The target was CutA, a bacterial divalent-cation tolerance protein. Its site was a largely helical surface where exposed methionine and leucine side chains lay among charged and polar ones.

Target sequence: MSRDVEAIVVLMTAASREEAARIAEMLVGAHLAACVQILPEMESIYRWQGAVERAPEHLLLVKTTRANFDMLESEVRALHSYETPEIIALPIIAASAPYLEWLTASVLHQKHEKQMSEKSGV

Starting nanobody: QVQLQESGGGLVQAGSSLRLACAATGSISDFWGVGWYRQAPGKQRGMVAIIYDNGFLFYADSVKGRFTISRDNAKNTVYLQMNSLKPEDTATYYCHAASALEEDDLLRREDYWGQGTQVTVSS

The predicted pose of the binder on its target:
Amino acid sequence: MSRDVEAIVVLMTAASREEAARIAEMLVGAHLAACVQILPEMESIYRWQGAVERAPEHLLLVKTTRANFDMLESEVRALHSYETPEIIALPIIAASAPYLEWLTASVLHQKHEKQMSEKSGV
Amino acid sequence: QVQLQESGGGLVQAGSSLRLACAATGSISDFWGVGWYRQAPGKQRGMVAIIYDNGFLFYADSVKGRFTISRDNAKNTVYLQMNSLKPEDTATYYCHAASALEEDDLLRREDYWGQGTQVTVSS
Repeated sequence: MSRDVEAIVVLMTAASREEAARIAEMLVGAHLAACVQILPEMESIYRWQGAVERAPEHLLLVKTTRANFDMLESEVRALHSYETPEIIALPIIAASAPYLEWLTASVLHQKHEKQMSEKSGV
Repeated sequence: QVQLQESGGGLVQAGSSLRLACAATGSISDFWGVGWYRQAPGKQRGMVAIIYDNGFLFYADSVKGRFTISRDNAKNTVYLQMNSLKPEDTATYYCHAASALEEDDLLRREDYWGQGTQVTVSS
């Protein structure tokens, strides 16, 4: 990865398609993610309080950068119905250059890499 | 030094409207997001409405269609127009602003909160 954008895929679960859609809309609209893919309903099997449980859920594949992870996590936790939602990041170890450029341009930028722009209204 | 000051709260009957205002001492256009949260007794603080620096608006499902967030950069003020108020809207409403700060190649959120204004909706 050239200096020093670390693209990541964030895996998340949501309890319903409607919740997944609201999270996805917020993340893309707020520039915390370039893209969110919502997969069809799946079955999650996990241990909870000593028992094996099953629940229907939706997996979200979130494309963003490492620099955005902390803000992304905070916004998702504030919106999510689960108290402890699954939010885990995997590195993108290689990506086509045009895709990586688009991903980077679509999310919040560190000031060092920021395009020059002037804000209006002061 | 960012300071946020809310106004416009009060006691109203169900079905009424109120307009909250939040005046900031810094430029609100410099924040990544500015908006409103609310907290009823015994509940966690929850998002009501946010306006992001690119103009994207995001609302809690419970207020969508009834509340409208807006900003006036010249007055450095964010507004929440609350229509068709319900008793369930009773809460302390807080103005909130967030900036994105660079630290060690990461973006970190810095949060600023107002002191809150009470909205009470009677039936």

All structures and binding effects were computed, and none was measured. Numbering runs sequentially along each chain, without an antibody scheme. Each trial made replacements in the template, the best design up to that point, and only improvements were carried forward.

With Y52R and D105W, the first trial, predicted affinity fell sharply. Binder Y52 in CDR2 had rested against target A30, and the backbone of D105 in CDR3 had hydrogen-bonded to target Q110. The variant could not be placed reliably, but a charged arginine may have been a poor substitute for a ring lying on alanine.

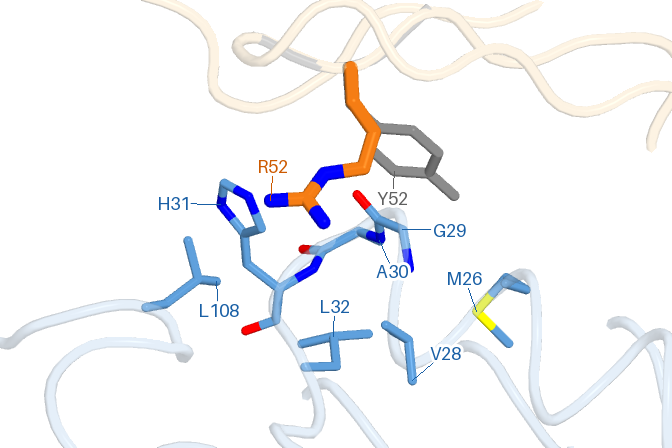
Y52R, overlaid on the earlier pose near target A30, H31 and L32, with the old side chain gray, the new one orange and target residues blue. Only one of the repeated predictions is pictured each time, with dashes for its possible hydrogen bonds; the description keeps to bonds found in a majority of the models.

Carrying F58W and A100L, the binder formed a weaker predicted interaction than the template. Its F58 had covered target M26 and L79, while A100 had touched target M71. Both replacements added bulk at existing hydrophobic contacts, so crowding was plausible, though no dependable pose emerged to show it.

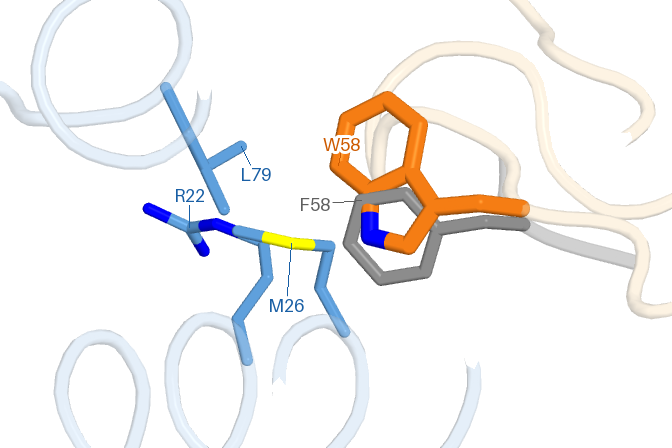
F58W beside target R22, M26 and L79.

The computed verdict on F56G and L106N was strongly unfavorable. Binder F56 had lain over target E25 and G29, and L106 against target R66. The new arrangement was uncertain, but removing a ring and exchanging leucine for an amide probably sacrificed useful nonpolar surface.

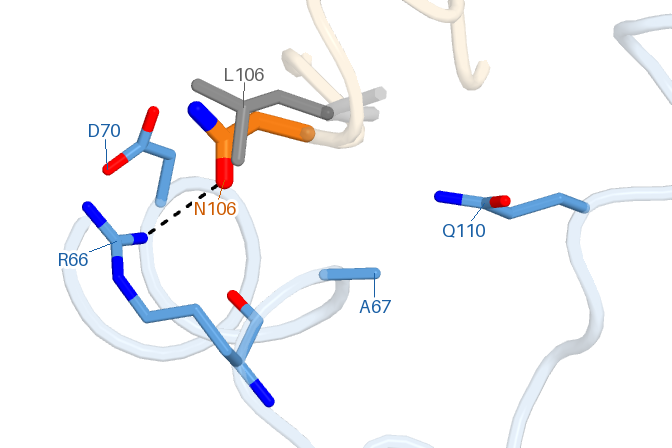
L106N near target R66, A67 and D70.

For Y52H and N54T, binding was expected to fall. Binder Y52 had contacted target A30, while N54 had hydrogen-bonded to target H31 and the G29 backbone. A smaller ring and a shorter, branched side chain might not have reached those partners, although the pose was too uncertain to tell.

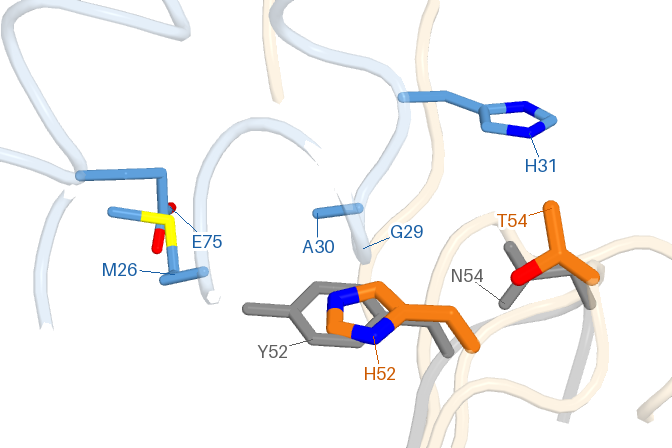
Y52H and N54T around target G29, A30 and H31.

With L106I and L107R, predicted affinity stayed about where it was. Binder I106 still leaned on target R66, and R107 kept the main-chain hydrogen bond to target A67. The arginine traded leucine's packing for contacts with target M71 and H109 and a hydrogen bond to target N68. Elsewhere, hydrogen bonds to target A30 and H31 disappeared, perhaps offsetting the gains. The template was unchanged.

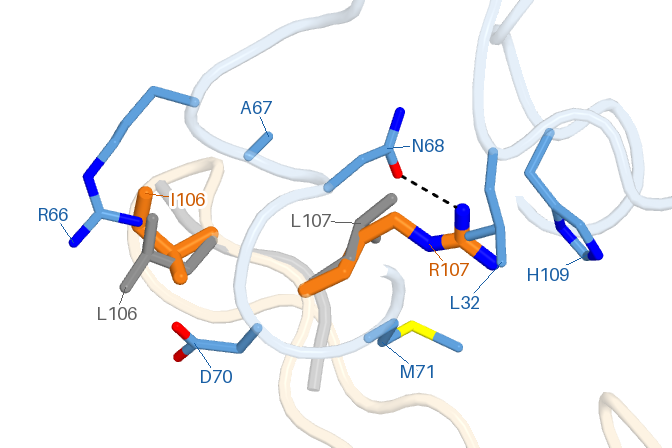
L106I and L107R among target R66, A67, N68, M71 and H109.

Carrying W32F and G33N in CDR1, the binder was predicted to bind more strongly, and this became the template. The smaller F32 gave up tryptophan's hydrogen bond to the target A30 backbone but remained against target L32, M71, E75 and L108. N33 hydrogen-bonded to target E75, a natural acceptor for an amide, where glycine had made no steady contact. Framework M47 also reached target L79, while binder N54 lost target H31. Either replacement, or both, could have supplied the gain.

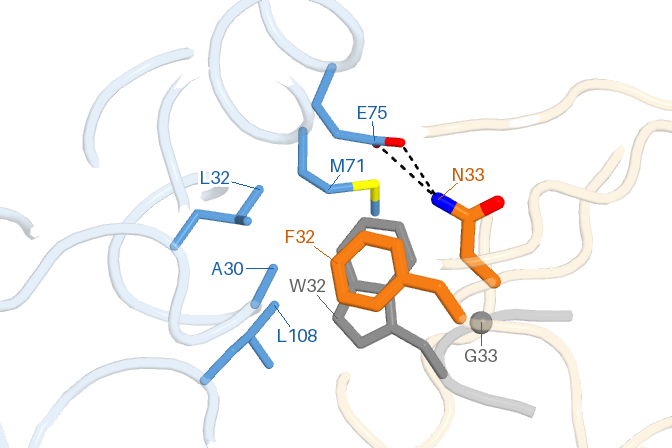
W32F and G33N with target A30, L32, M71, E75 and L108.

Turning to S29G and F32L, the predicted effect was very unfavorable. Binder S29 had lacked a steady partner, whereas F32 had occupied the patch around target L32 and M71. No reliable pose was found. Leucine may have filled that patch less well, or glycine may have loosened CDR1.

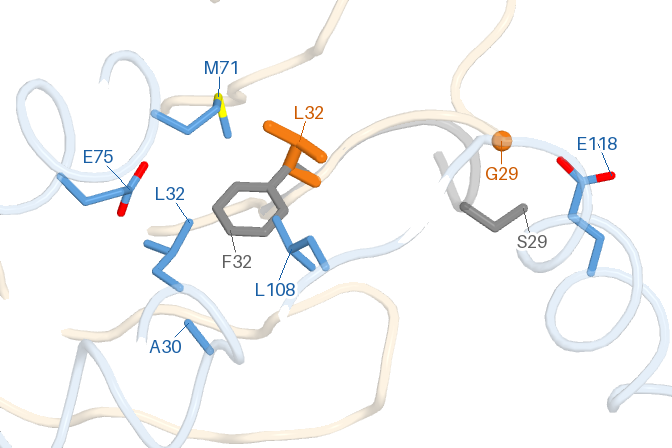
S29G and F32L, overlaid on the earlier pose, with target L32, M71, E75 and E118.

For N33L and F58M, modelled binding dropped steeply. Binder L33, with no side-chain donor, only grazed target E75 where asparagine had made a hydrogen bond. M58 retained target M26 and L79 but lost R22, and binder M47 came away from target L79. Both the missing bond and the thinner packing could have contributed.

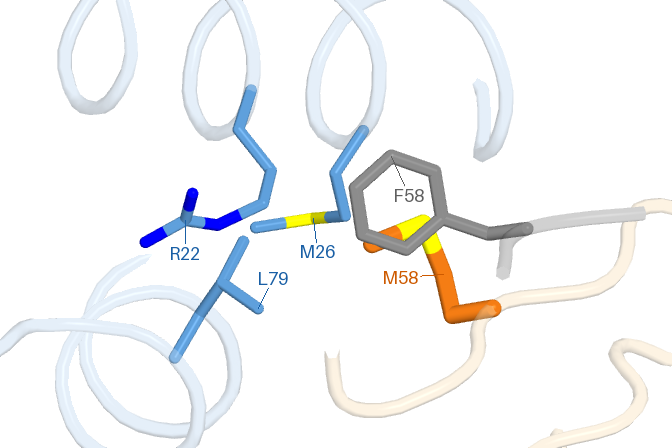
F58M beside target R22, M26 and L79.

With F32Y and R108P, computed affinity fell a long way. Binder F32 had sat in largely nonpolar surroundings, and R108 had only brushed target D70 and M71. Burying a hydroxyl could have been costly, as could constraining CDR3 with proline here, but there was no trustworthy pose in which to check.

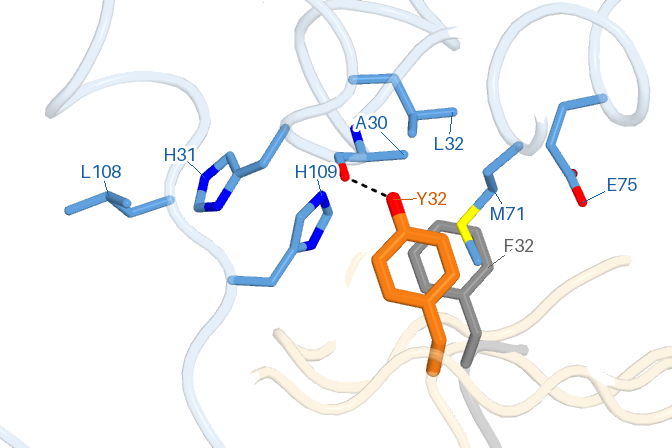
F32Y among target A30, L32, M71 and E75.

Carrying F31I and R109P, the binder formed a much stronger predicted interaction and became the new template. Binder F31 had lacked a steady contact, whereas I31 met target Q115 and M116 near the C terminus. P109 surrendered arginine's salt bridge to target E75 but lay against target D70, M71 and S74. The pose shifted, bringing binder F32 and L107 onto target H109 and separating binder D105 from the like-charged target D4. New packing, a stiffer CDR3 and reduced repulsion may all have helped, and neither replacement could be credited alone.

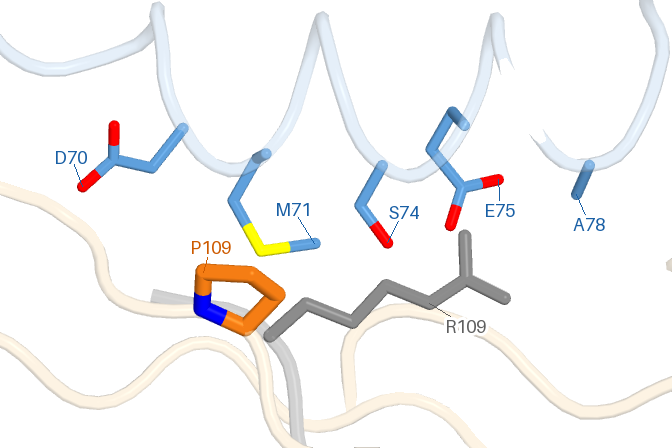
R109P near target D70, M71, S74 and E75.

The modelled verdict on S29F and N54Y was unfavorable. Binder S29 had skimmed target E113 through Q115, and phenylalanine found no lasting partner. Y54 touched target H31, as N54 did in this template, but lacked the hydrogen bond to the target G29 backbone. That loss may have mattered, along with a shift that drew binder F32 and L107 off target H109.

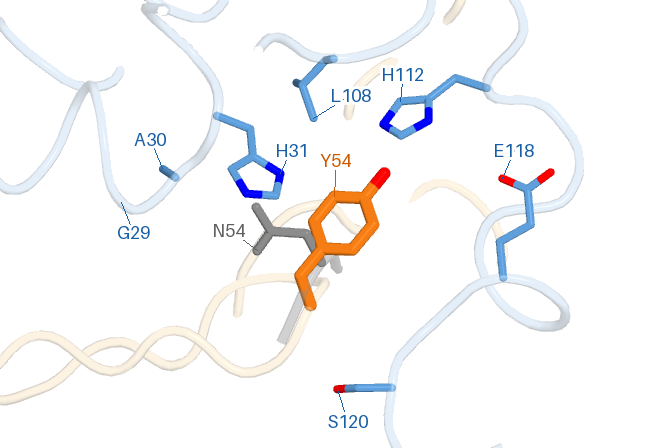
N54Y near target G29, A30 and H31.

For I31W and D111S, binding was expected to fall heavily. Binder I31 had fitted against target Q115 and M116, while D111 had scarcely reached target S74. The variant's position was unresolved. The indole may have been too large, or losing aspartate may have disturbed the base of CDR3.

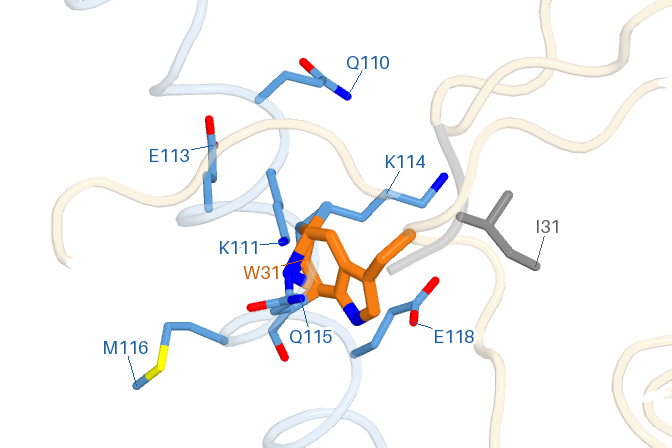
I31W alongside target K114, Q115 and M116.

With D30N and V34M, predicted affinity was essentially unchanged, and the template stood. Binder D30 had shared a main-chain hydrogen bond with target K114, and V34 had touched target M116. In the shifted pose neither new residue held a steady contact, so the contacts did not explain the tolerance.

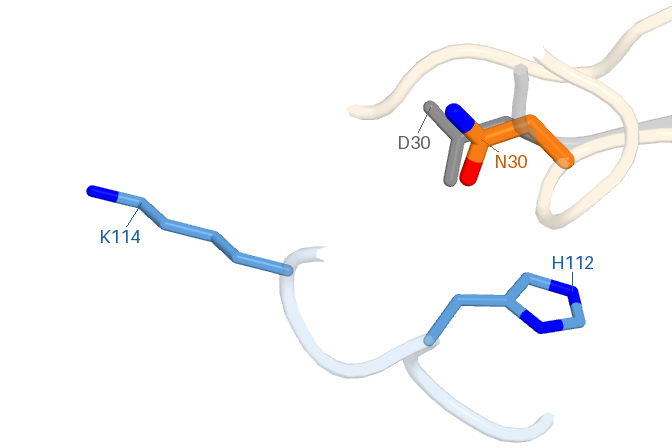
D30N with target H112 and K114.

Carrying I31F and N54Q, the binder had a weaker modelled interaction than the template. The pose moved, and the restored F31 lost isoleucine's contacts with target Q115 and M116. Binder Q54 stayed against target H31 without bonding to the G29 backbone, suggesting that an extra methylene misplaced the amide. Either loss could have accounted for the decline.

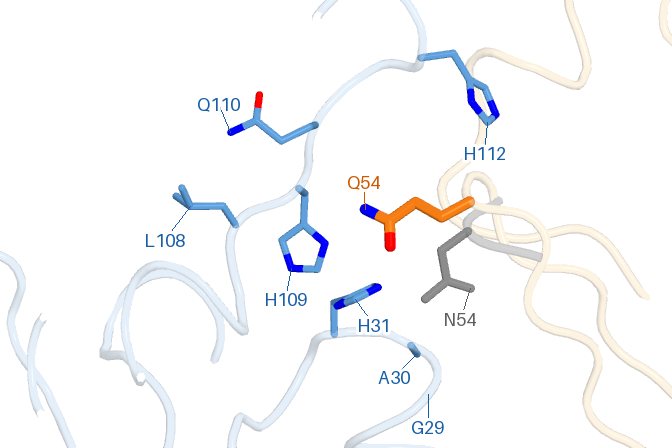
N54Q near target G29, A30 and H31.

As for F56Y and P109E, the prediction was unfavorable. Binder Y56 kept target G29 and gained a hydrogen bond to the target E25 backbone, but left M26. E109 lost proline's contacts with target D70 and M71 and put a carboxylate close to target E75. Repulsion was a plausible contributor, though the binder also shifted away from target H109.

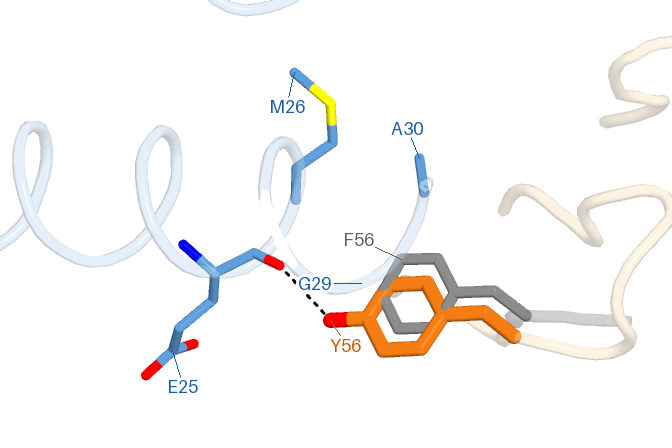
F56Y beside target E25, M26 and G29.

For S29T and S99N, binding was expected to hold roughly level, and neither was kept. The pose shifted, and binder T29 lost serine's glancing contact with target E113 through Q115. N99, like the serine before it, only brushed target M71. These peripheral contacts probably contributed little.

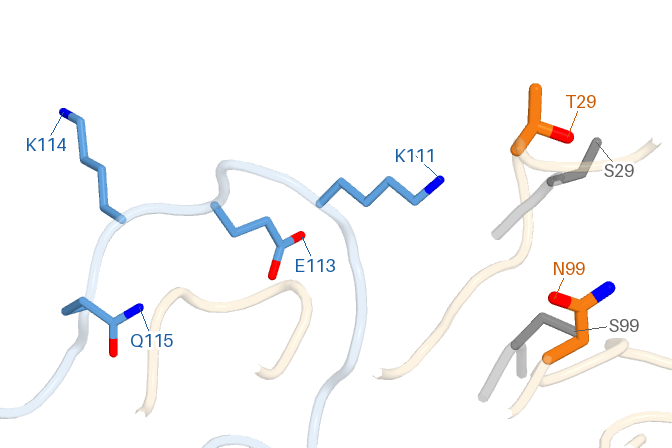
S29T and S99N with target K111, E113, K114 and Q115.

With Y52N and F58Y, predicted affinity dropped greatly. In the template, binder Y52 both touched target A30 and hydrogen-bonded to target E75, while F58 spanned target R22, M26 and L79. No convincing pose emerged. Asparagine was probably too short to do both of tyrosine's jobs, and a hydroxyl at binder position 58 may have suited its greasy surroundings poorly.

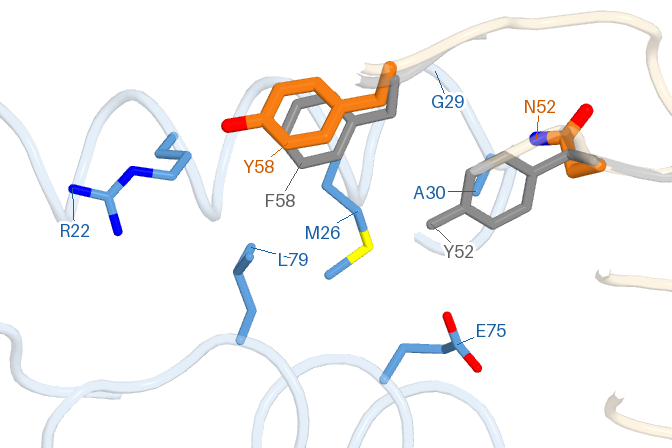
Y52N and F58Y, overlaid on the earlier pose, with target R22, M26, A30, E75 and L79.

Carrying N33D and F58L, the binder was predicted to bind far more weakly. D33 lost asparagine's hydrogen bond to target E75, consistent with exchanging a donor for a like charge. L58 reached only target L79, leaving R22 and M26. As the pose shifted, binder Y52 also lost its bond to target E75, so the cost may have been both polar and hydrophobic.

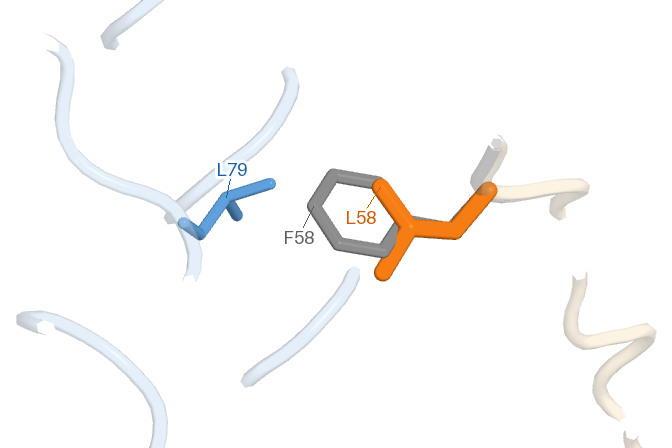
F58L beside target L79, with the old binder overlaid on the new pose.

The best design carried F31I, W32F, G33N and R109P. It was predicted to bind far better than the starting nanobody, with moderate confidence in the modelled interface.

Final sequence: QVQLQESGGGLVQAGSSLRLACAATGSISDIFNVGWYRQAPGKQRGMVAIIYDNGFLFYADSVKGRFTISRDNAKNTVYLQMNSLKPEDTATYYCHAASALEEDDLLRPEDYWGQGTQVTVSS

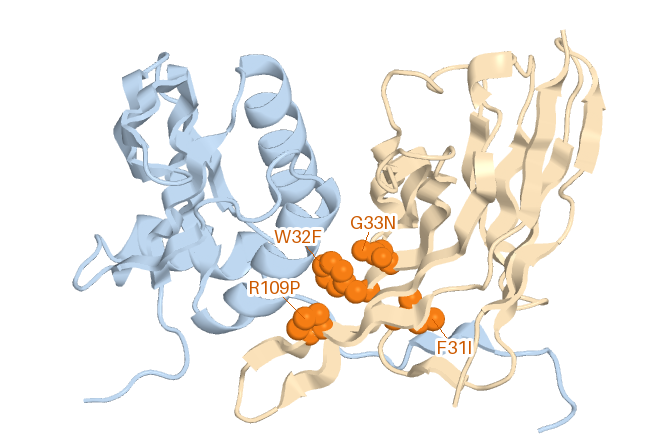
The whole final complex, with the target pale blue, the binder pale orange and side chains that differ from the start as orange spheres.

Read with the caution that replacements always came in pairs, the predictions favored phenylalanine at binder position 32, against target L32 and M71, and at 56 and 58, over the surface formed by target R22, M26, G29 and L79. They favored hydrogen-bond donors of suitable reach, with binder N33 and Y52 facing target E75 and binder N54 facing the target G29 backbone. At the edges they preferred compact nonpolar residues, with binder I31 against target Q115 and M116 and binder P109 against target D70, M71 and S74. Binder position 107 bonded to target A67 through its backbone and tolerated a very different side chain. The changes to avoid, on these predictions, were acidic residues near target E75, loss of the large rings at binder positions 52 and 56, substitutes for asparagine at 33 and 54, and aliphatic, hydroxylated or bulkier alternatives to phenylalanine at 32 and 58.